# Nanobody substitutions at the surface of GlpE

The starting nanobody covered a patch of short helices and adjoining loops on the thiosulfate sulfurtransferase GlpE from Usitatibacter. Structures and binding changes alike came from computer predictions for each variant, and nothing was measured.

Target sequence: MANAPVVREIPATELKAMFDRGETFELIDVRTRAERSIAEIHGSRLLDQGSYDALTQLDHDTPLVFTCHHGERSRQAAQHFAQLGFENVSNVSDGIDGWSLSVDPGVRRY

Starting nanobody: QVQLQESGGGLVQAGSSLRLACAATGSDLSMVAMGWYRQAPGKQRGMVAIIATRGRAFYADSVKGRFTISRDNAKNTVYLQMNSLKPEDTATYYCHADGEKYYFETLELYSYWGQGTQVTVSS

This is the structural model for those sequences.
Amino acid sequence: MANAPVVREIPATELKAMFDRGETFELIDVRTRAERSIAEIHGSRLLDQGSYDALTQLDHDTPLVFTCHHGERSRQAAQHFAQLGFENVSNVSDGIDGWSLSVDPGVRRY
Amino acid sequence: QVQLQESGGGLVQAGSSLRLACAATGSDLSMVAMGWYRQAPGKQRGMVAIIATRGRAFYADSVKGRFTISRDNAKNTVYLQMNSLKPEDTATYYCHADGEKYYFETLELYSYWGQGTQVTVSS
Repeated sequence: MANAPVVREIPATELKAMFDRGETFELIDVRTRAERSIAEIHGSRLLDQGSYDALTQLDHDTPLVFTCHHGERSRQAAQHFAQLGFENVSNVSDGIDGWSLSVDPGVRRY
Repeated sequence: QVQLQESGGGLVQAGSSLRLACAATGSDLSMVAMGWYRQAPGKQRGMVAIIATRGRAFYADSVKGRFTISRDNAKNTVYLQMNSLKPEDTATYYCHADGEKYYFETLELYSYWGQGTQVTVSS
């Protein structure tokens, strides 16, 4: 039985660096719609049934980055997509809270 | 089956107050965030106010200081007190509730919406 690819744990500051380098990836927000209405990371898309269906159709070498409030929910999502065969999967370990604290203080904390 | 029923909309003069109510049935929503959104013709639906599970409230800048969201968990109802109404507050107001989280294997994050209630503010 083949092993699933390892999910990389990255801090919000590395996500910022990826944006600054112009890297191409899908940034996926696994929080609730109410949480997203309070604050969001620019360039992220909310995970719902429709976006899930679209993401599962992508080539498995597509870089995926998952984020939530603190990194816990998004780690589970990242592991799920790695098990589906995605080869380049990362989790933002400190979530949007870490993004607000270390990258963009204009993003509201809650 | 979760259902959200808005009430309290209407036609009022600028400077007036209205109080919207959103009664929920079909589930106890005390443990999920709820809120009010609005949509004017030709605009995207935008957040007005959110009340989190612990009772903290968040507001759009355009309504802060004029609108107050509150929750009565015993009645499974969320309210929006709208004071000092302006013509630019004219919109359809929608109640929203986050759904219960499923185990991640289902990957469903439900949202529940009411049918909307019209608020029209004339000058």

Numbering is sequential along each chain, and all substitutions are in the binder. Initially, the binder's CDR2 and framework lay against target R33, A34, S37, I38, R108 and Y110. CDR3 met target T32, R33 and A34 and reached across to L47, Y52, Q76, A77 and H80. Each mutant was built on, and compared with, the best design up to that point, called the incumbent.

## The helix around target A34

In the mutant with I50F in CDR2 and H96S in CDR3, the predicted interaction with the target was greatly weakened. Binder I50 had rested on target A34 and I38, and binder H96 on target R33. No reliable pose emerged, so crowding by phenylalanine and loss of the histidine ring remained equally plausible causes.

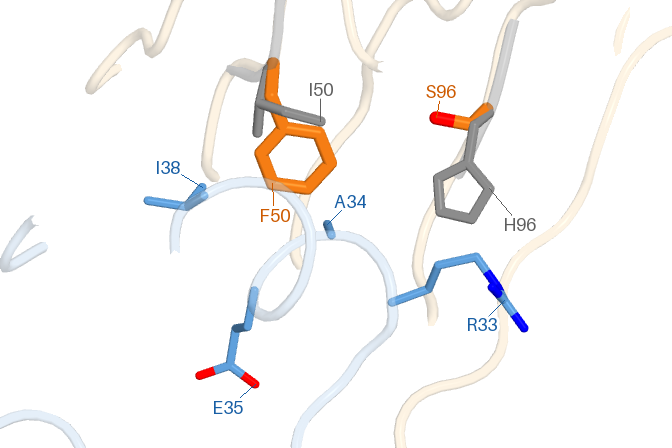
I50F and H96S laid onto the earlier pose near target R33, A34, E35 and I38, with old side chains gray, new ones orange and target residues blue. These views use one predicted model apiece and draw its polar contacts as dashes; a bond that most other predictions lack is treated as absent in the text.

Carrying A33Y in CDR1 and S111D in CDR3, the binder improved in predicted binding. The alanine had only grazed target A34, whereas the tyrosine covered A34, E35 and I38. The aspartate turned a marginal contact with target R33 into a salt bridge. Elsewhere, binder Y103 gained a hydrogen bond to the target V30 backbone, and binder F104 left target A77 and H80. Either substitution could have supplied the gain, and both entered the new incumbent.

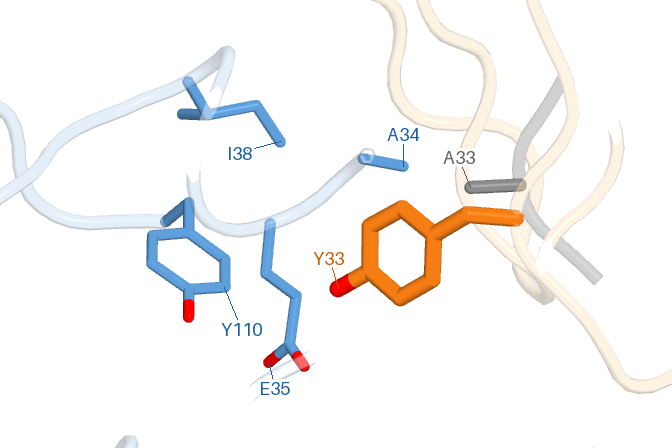
A33Y beside target A34, E35, I38 and Y110.

With I50Q and the CDR3 substitution L109A, the modelled complex seemed far more loosely bound. Binder L109 had lain along target L47, D48, Q49 and Y52. Shortening it may have mattered, as may placing a polar amide against nonpolar target A34 and I38, but the pose was too uncertain to tell.

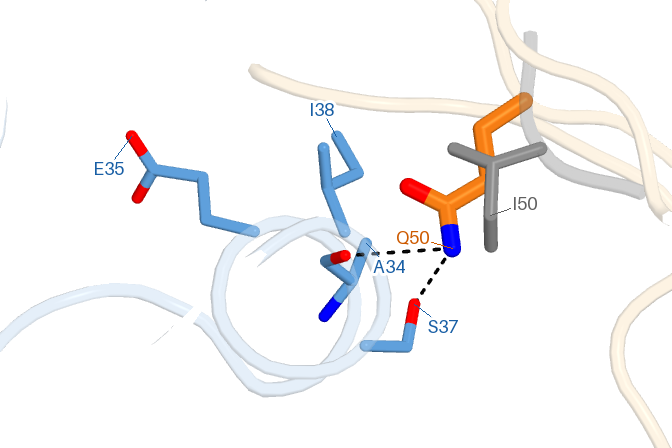
I50Q beside target A34, E35, S37 and I38.

## CDR3 and the surface around target L47 and Y52

For E105G, T106V and E108V, all in CDR3, predicted binding went up sharply. None of the original residues had held a steady contact. Binder V106 now packed against target Y52, A77 and H80, and binder V108 against target L47 and D48, while the glycine made no lasting contact. Binder Y103 settled onto target Q49 and Y52. Added nonpolar surface and removal of negative charge near target D48 and D53 probably helped, although individual contributions were unresolved. This mutant became the incumbent.

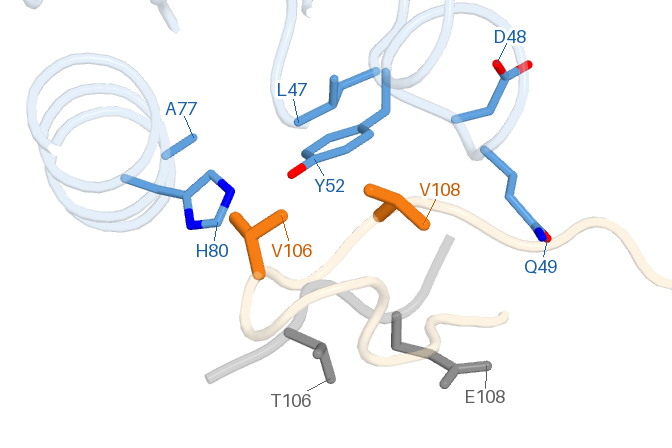
T106V and E108V among target L47, D48, Q49, Y52, A77 and H80.

L109F with D111T was a probable large impairment. Binder residue 109 kept its backbone hydrogen bond with target L47, but its side chain moved from target L46, L47 and D48 to V30, R31 and T32. Threonine could not sustain the salt bridge to target R33, and binder H96 also lost that arginine, suggesting a cost in both charge pairing and packing.

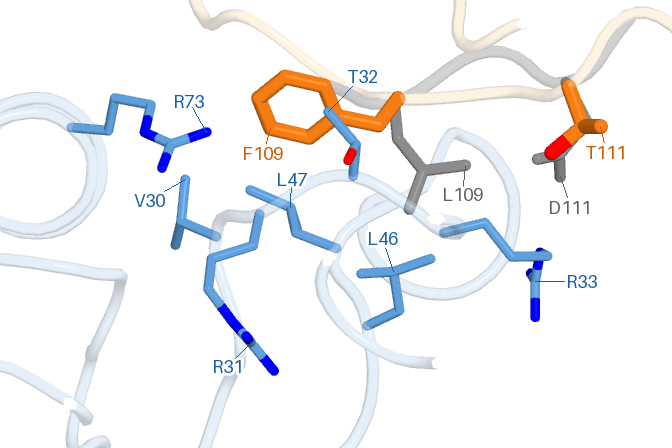
L109F and D111T near target V30, R31, T32, R33, L46, L47 and R73.

Carrying I50F and Y103S, the binder formed a much weaker predicted interaction than the incumbent. Binder Y103 had packed on target Q49, Y52 and D53 and hydrogen-bonded to D53; serine retained none of this. The phenylalanine still reached target A34 and I38, but the pose shifted and binder Y37 lost its hydrogen bond to target S37.

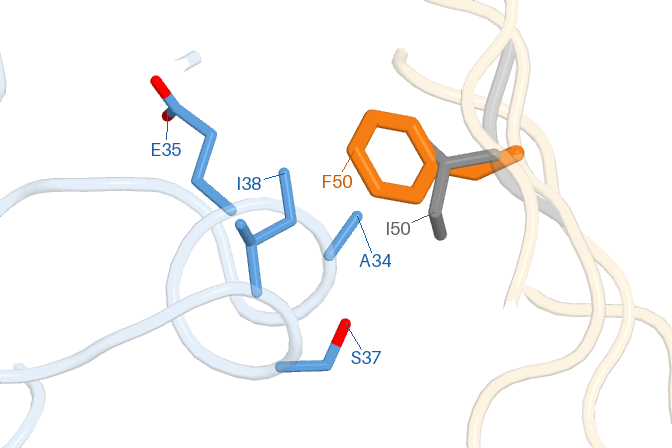
I50F near target A34, E35, S37 and I38, with the old binder laid onto the new pose.

In the mutant with R56N in CDR2 and Y103H, the modelled interaction was weakened. Histidine preserved packing on target Q49 and Y52 but lost D53, perhaps because it is shorter than tyrosine. The asparagine gave up the arginine's faint contact with target R109 and Y110.

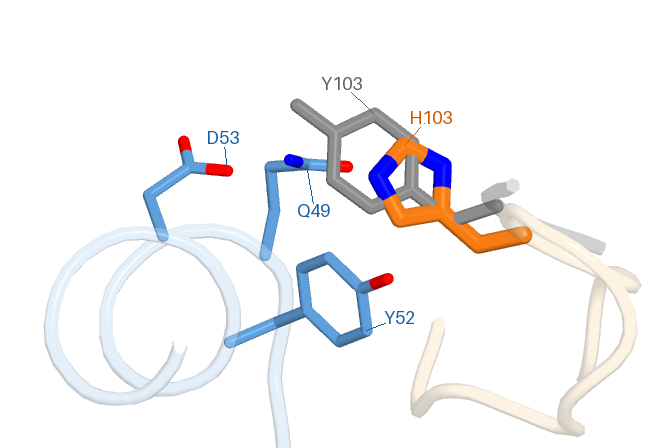
Y103H beside target Q49, Y52 and D53.

## CDR3 from target T32 to H80

Carrying H96Q, D98Y and F104A, the binder was severely impaired in predicted binding. Binder D98 had hydrogen-bonded to target T32 and the A34 backbone, while binder H96 and F104 had packed on target R33 and Y52, respectively. No dependable pose was obtained. A bulky tyrosine would probably struggle to reproduce the aspartate's short-range bonds, though all three changes could have contributed.

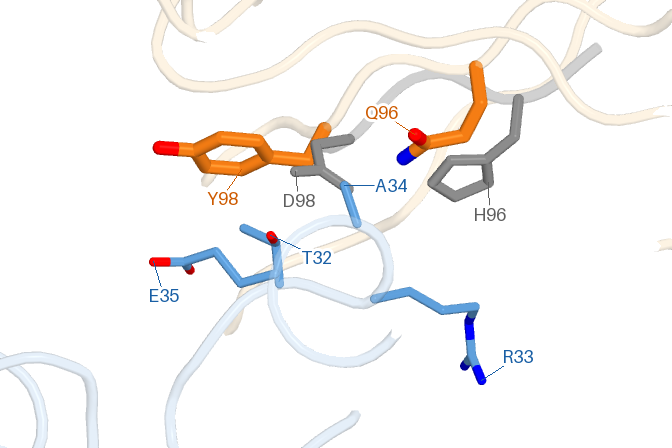
D98Y and H96Q near target T32, R33, A34 and E35.

With V106W and D111W, the predicted complex seemed much looser. Tryptophan at binder position 106 kept target A77 and H80 but traded Y52 for Q76. The other tryptophan lay on target D48, abandoning the R33 salt bridge. Neither large ring reproduced the contacts of the compact residue it replaced.

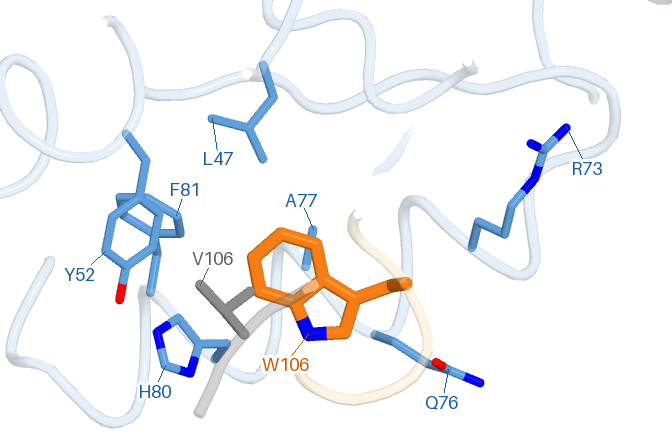
V106W near target L47, Y52, R73, Q76, A77, H80 and F81, with the old binder laid onto the new pose.

For Y59F in CDR2 with Y103R and L109I, computed binding went down. The arginine formed a salt bridge with target D53 but lost Q49, and binder V106 left target Y52, so charge pairing apparently did not make up for the packing. The isoleucine kept the backbone bond with target L47 while leaning toward T32 and R33. Binder position 59 only brushed target R108, before and after.

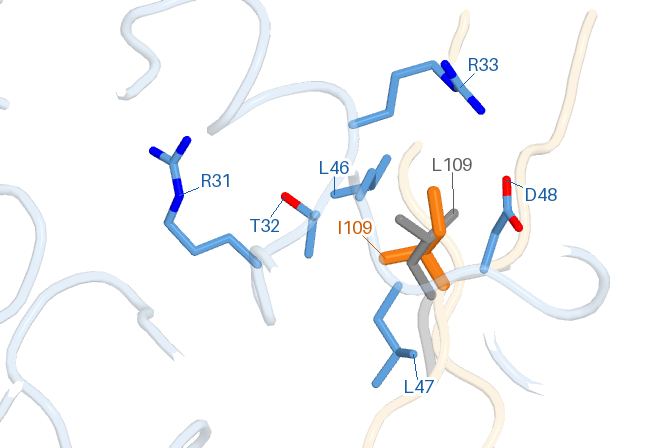
L109I near target R31, T32, R33, L46, L47 and D48.

Y103R with F104P was a probable impairment. This time the arginine found no stable partner, and the proline lost the phenylalanine's contact with target Y52. Binder V106 also came away from target Y52, A77 and H80, suggesting that the paired aromatic residues had helped position the loop.

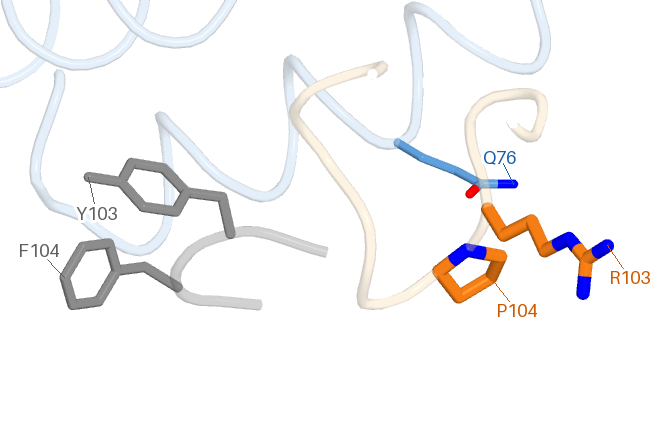
Y103R and F104P near target Q76, with the old binder laid onto the new pose.

Carrying Y103I and L109W, the binder formed a weaker modelled interaction than the incumbent. Isoleucine still packed on target Q49 and Y52 but had no hydroxyl to offer D53. Tryptophan turned toward target R31 and T32, as phenylalanine had, and the backbone bond with target L47 was lost, possibly through crowding.

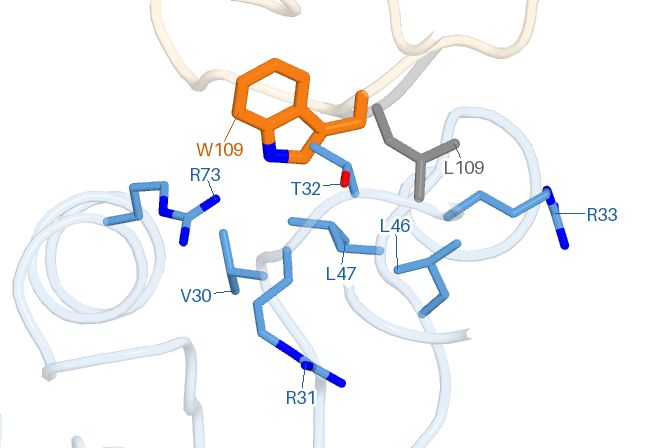
L109W near target V30, R31, T32, R33, L46, L47 and R73.

In the R56I, Y103D and D111E mutant, the predicted interaction was greatly weakened. Glutamate maintained the salt bridge to target R33, while isoleucine lost only marginal contacts. The aspartate scarcely reached target Q49 and introduced a negative charge where tyrosine had bonded to acidic target D53, making it the likeliest cause. Binder Y33 and I50 also lost target I38.

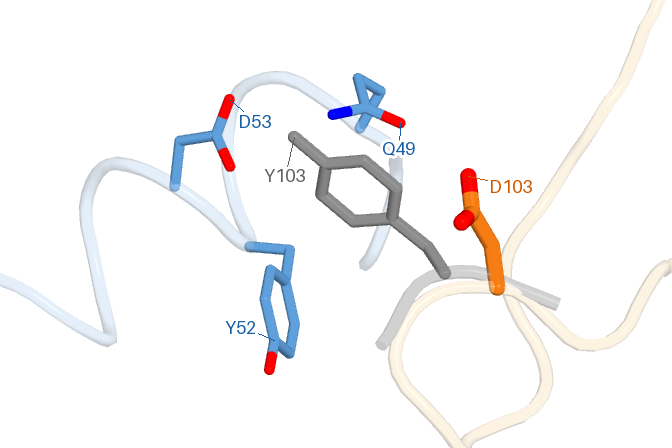
Y103D beside target Q49, Y52 and D53.

## The target loops and the CDR2 rim

Carrying Y59M and L109V, the binder was essentially unchanged in predicted binding, and the incumbent was retained. Valine packed on target T32 and L46 and preserved the backbone bond with L47, while methionine dropped a glancing contact with target R108. The leucine's full length thus appeared dispensable.

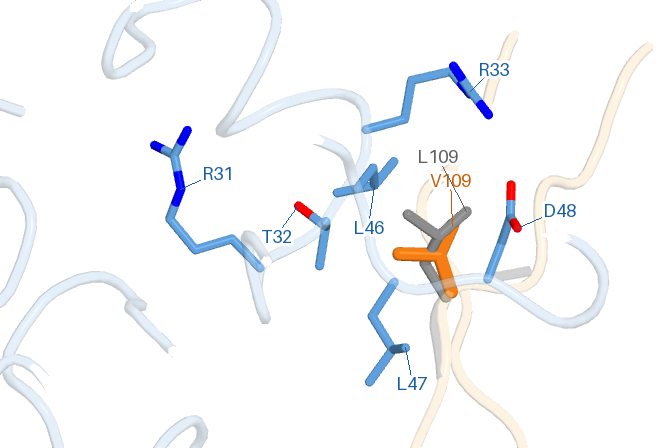
L109V near target R31, T32, R33, L46, L47 and D48.

With T53S in CDR2 and L109A, the modelled complex seemed more tightly bound, and this mutant became the incumbent. Alanine kept only target L46 and the backbone bond with L47, and neither residue at binder position 53 steadily touched the target. The contacts did not explain the gain. The result did point to I50Q as the likelier liability in the earlier L109A mutant, although the surrounding loop had since changed.

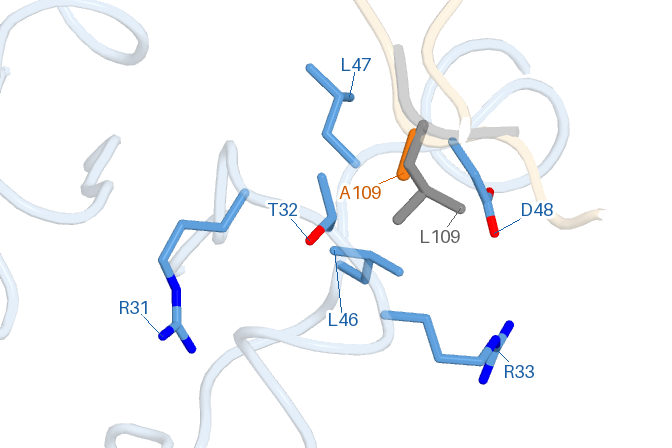
L109A near target R31, T32, R33, L46, L47 and D48.

For F104N, V108Y and A109N, predicted binding fell steeply. Asparagine at binder position 104 only skimmed target Y52 and D53, and the tyrosine moved to target Y52, leaving the valine's site on L47 and D48. Binder N109 bonded to the target V30 backbone instead of L47. Binder V106 lost target Y52 and A77, consistent with a broadly rearranged loop.

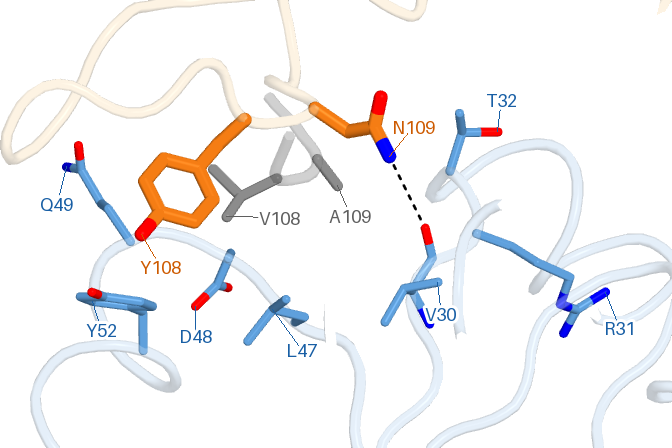
A109N and V108Y near target V30, R31, T32, L47, D48, Q49 and Y52.

R56T with the CDR3 substitution E100Q was a probable impairment. Threonine lost the light contact with target R109 and Y110, glutamine stayed as peripheral to target T32 and R73 as glutamate had been, and binder I50 lost target I38. Weaker attraction to R73 was possible, but these small contact changes offered no firm explanation.

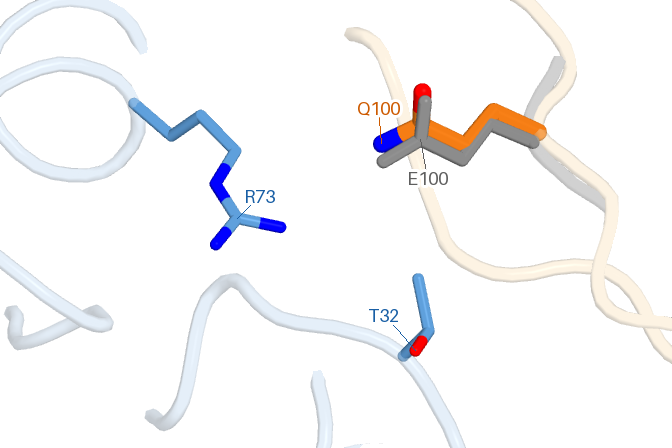
E100Q beside target T32 and R73.

## The interface as a whole

The best design carried A33Y, T53S, E105G, T106V, E108V, L109A and S111D. Its interface was modelled with confidence, and its predicted binding far exceeded that of the starting nanobody.

Final nanobody: QVQLQESGGGLVQAGSSLRLACAATGSDLSMVYMGWYRQAPGKQRGMVAIIASRGRAFYADSVKGRFTISRDNAKNTVYLQMNSLKPEDTATYYCHADGEKYYFGVLVAYDYWGQGTQVTVSS

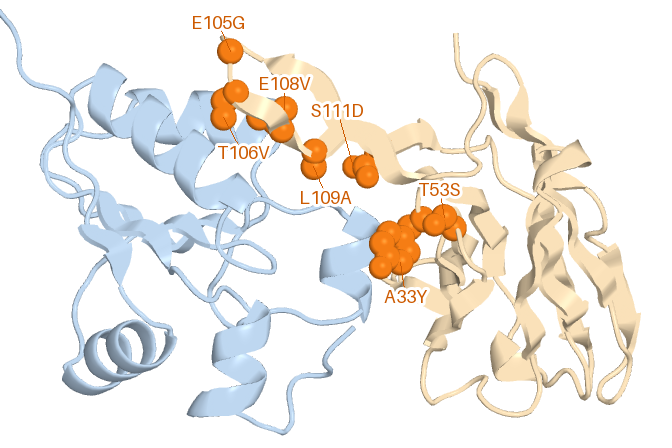
The final complex, with the target pale blue, the binder pale orange and side chains that differ from the start as orange spheres.

Because substitutions were always tested in groups, preferences at single positions remained inferences. Around the target's R33–I38 helix, the predictions favored binder Y33 and I50 covering target A34 and I38, with binder Y37 hydrogen-bonded to target S37 and binder F58 against target I38, R108 and Y110. They also favored binder D98 bonding to target T32 and A34, and an acidic binder residue 111 pairing with target R33, which binder H96 and W113 also contacted.

Along CDR3, the predictions favored tyrosine at 103, able both to pack on target Y52 and to hydrogen-bond to D53, with phenylalanine at 104. Compact nonpolar side chains suited binder position 106, against target Y52, A77 and H80, and position 108, against target L47 and D48. A small nonpolar residue sufficed at binder position 109, with its backbone bonded to target L47. The changes to avoid, by these predictions, were large rings at binder positions 50, 98, 106, 108, 109 or 111, a polar residue at 50, and any of the tested replacements for binder Y103 or F104.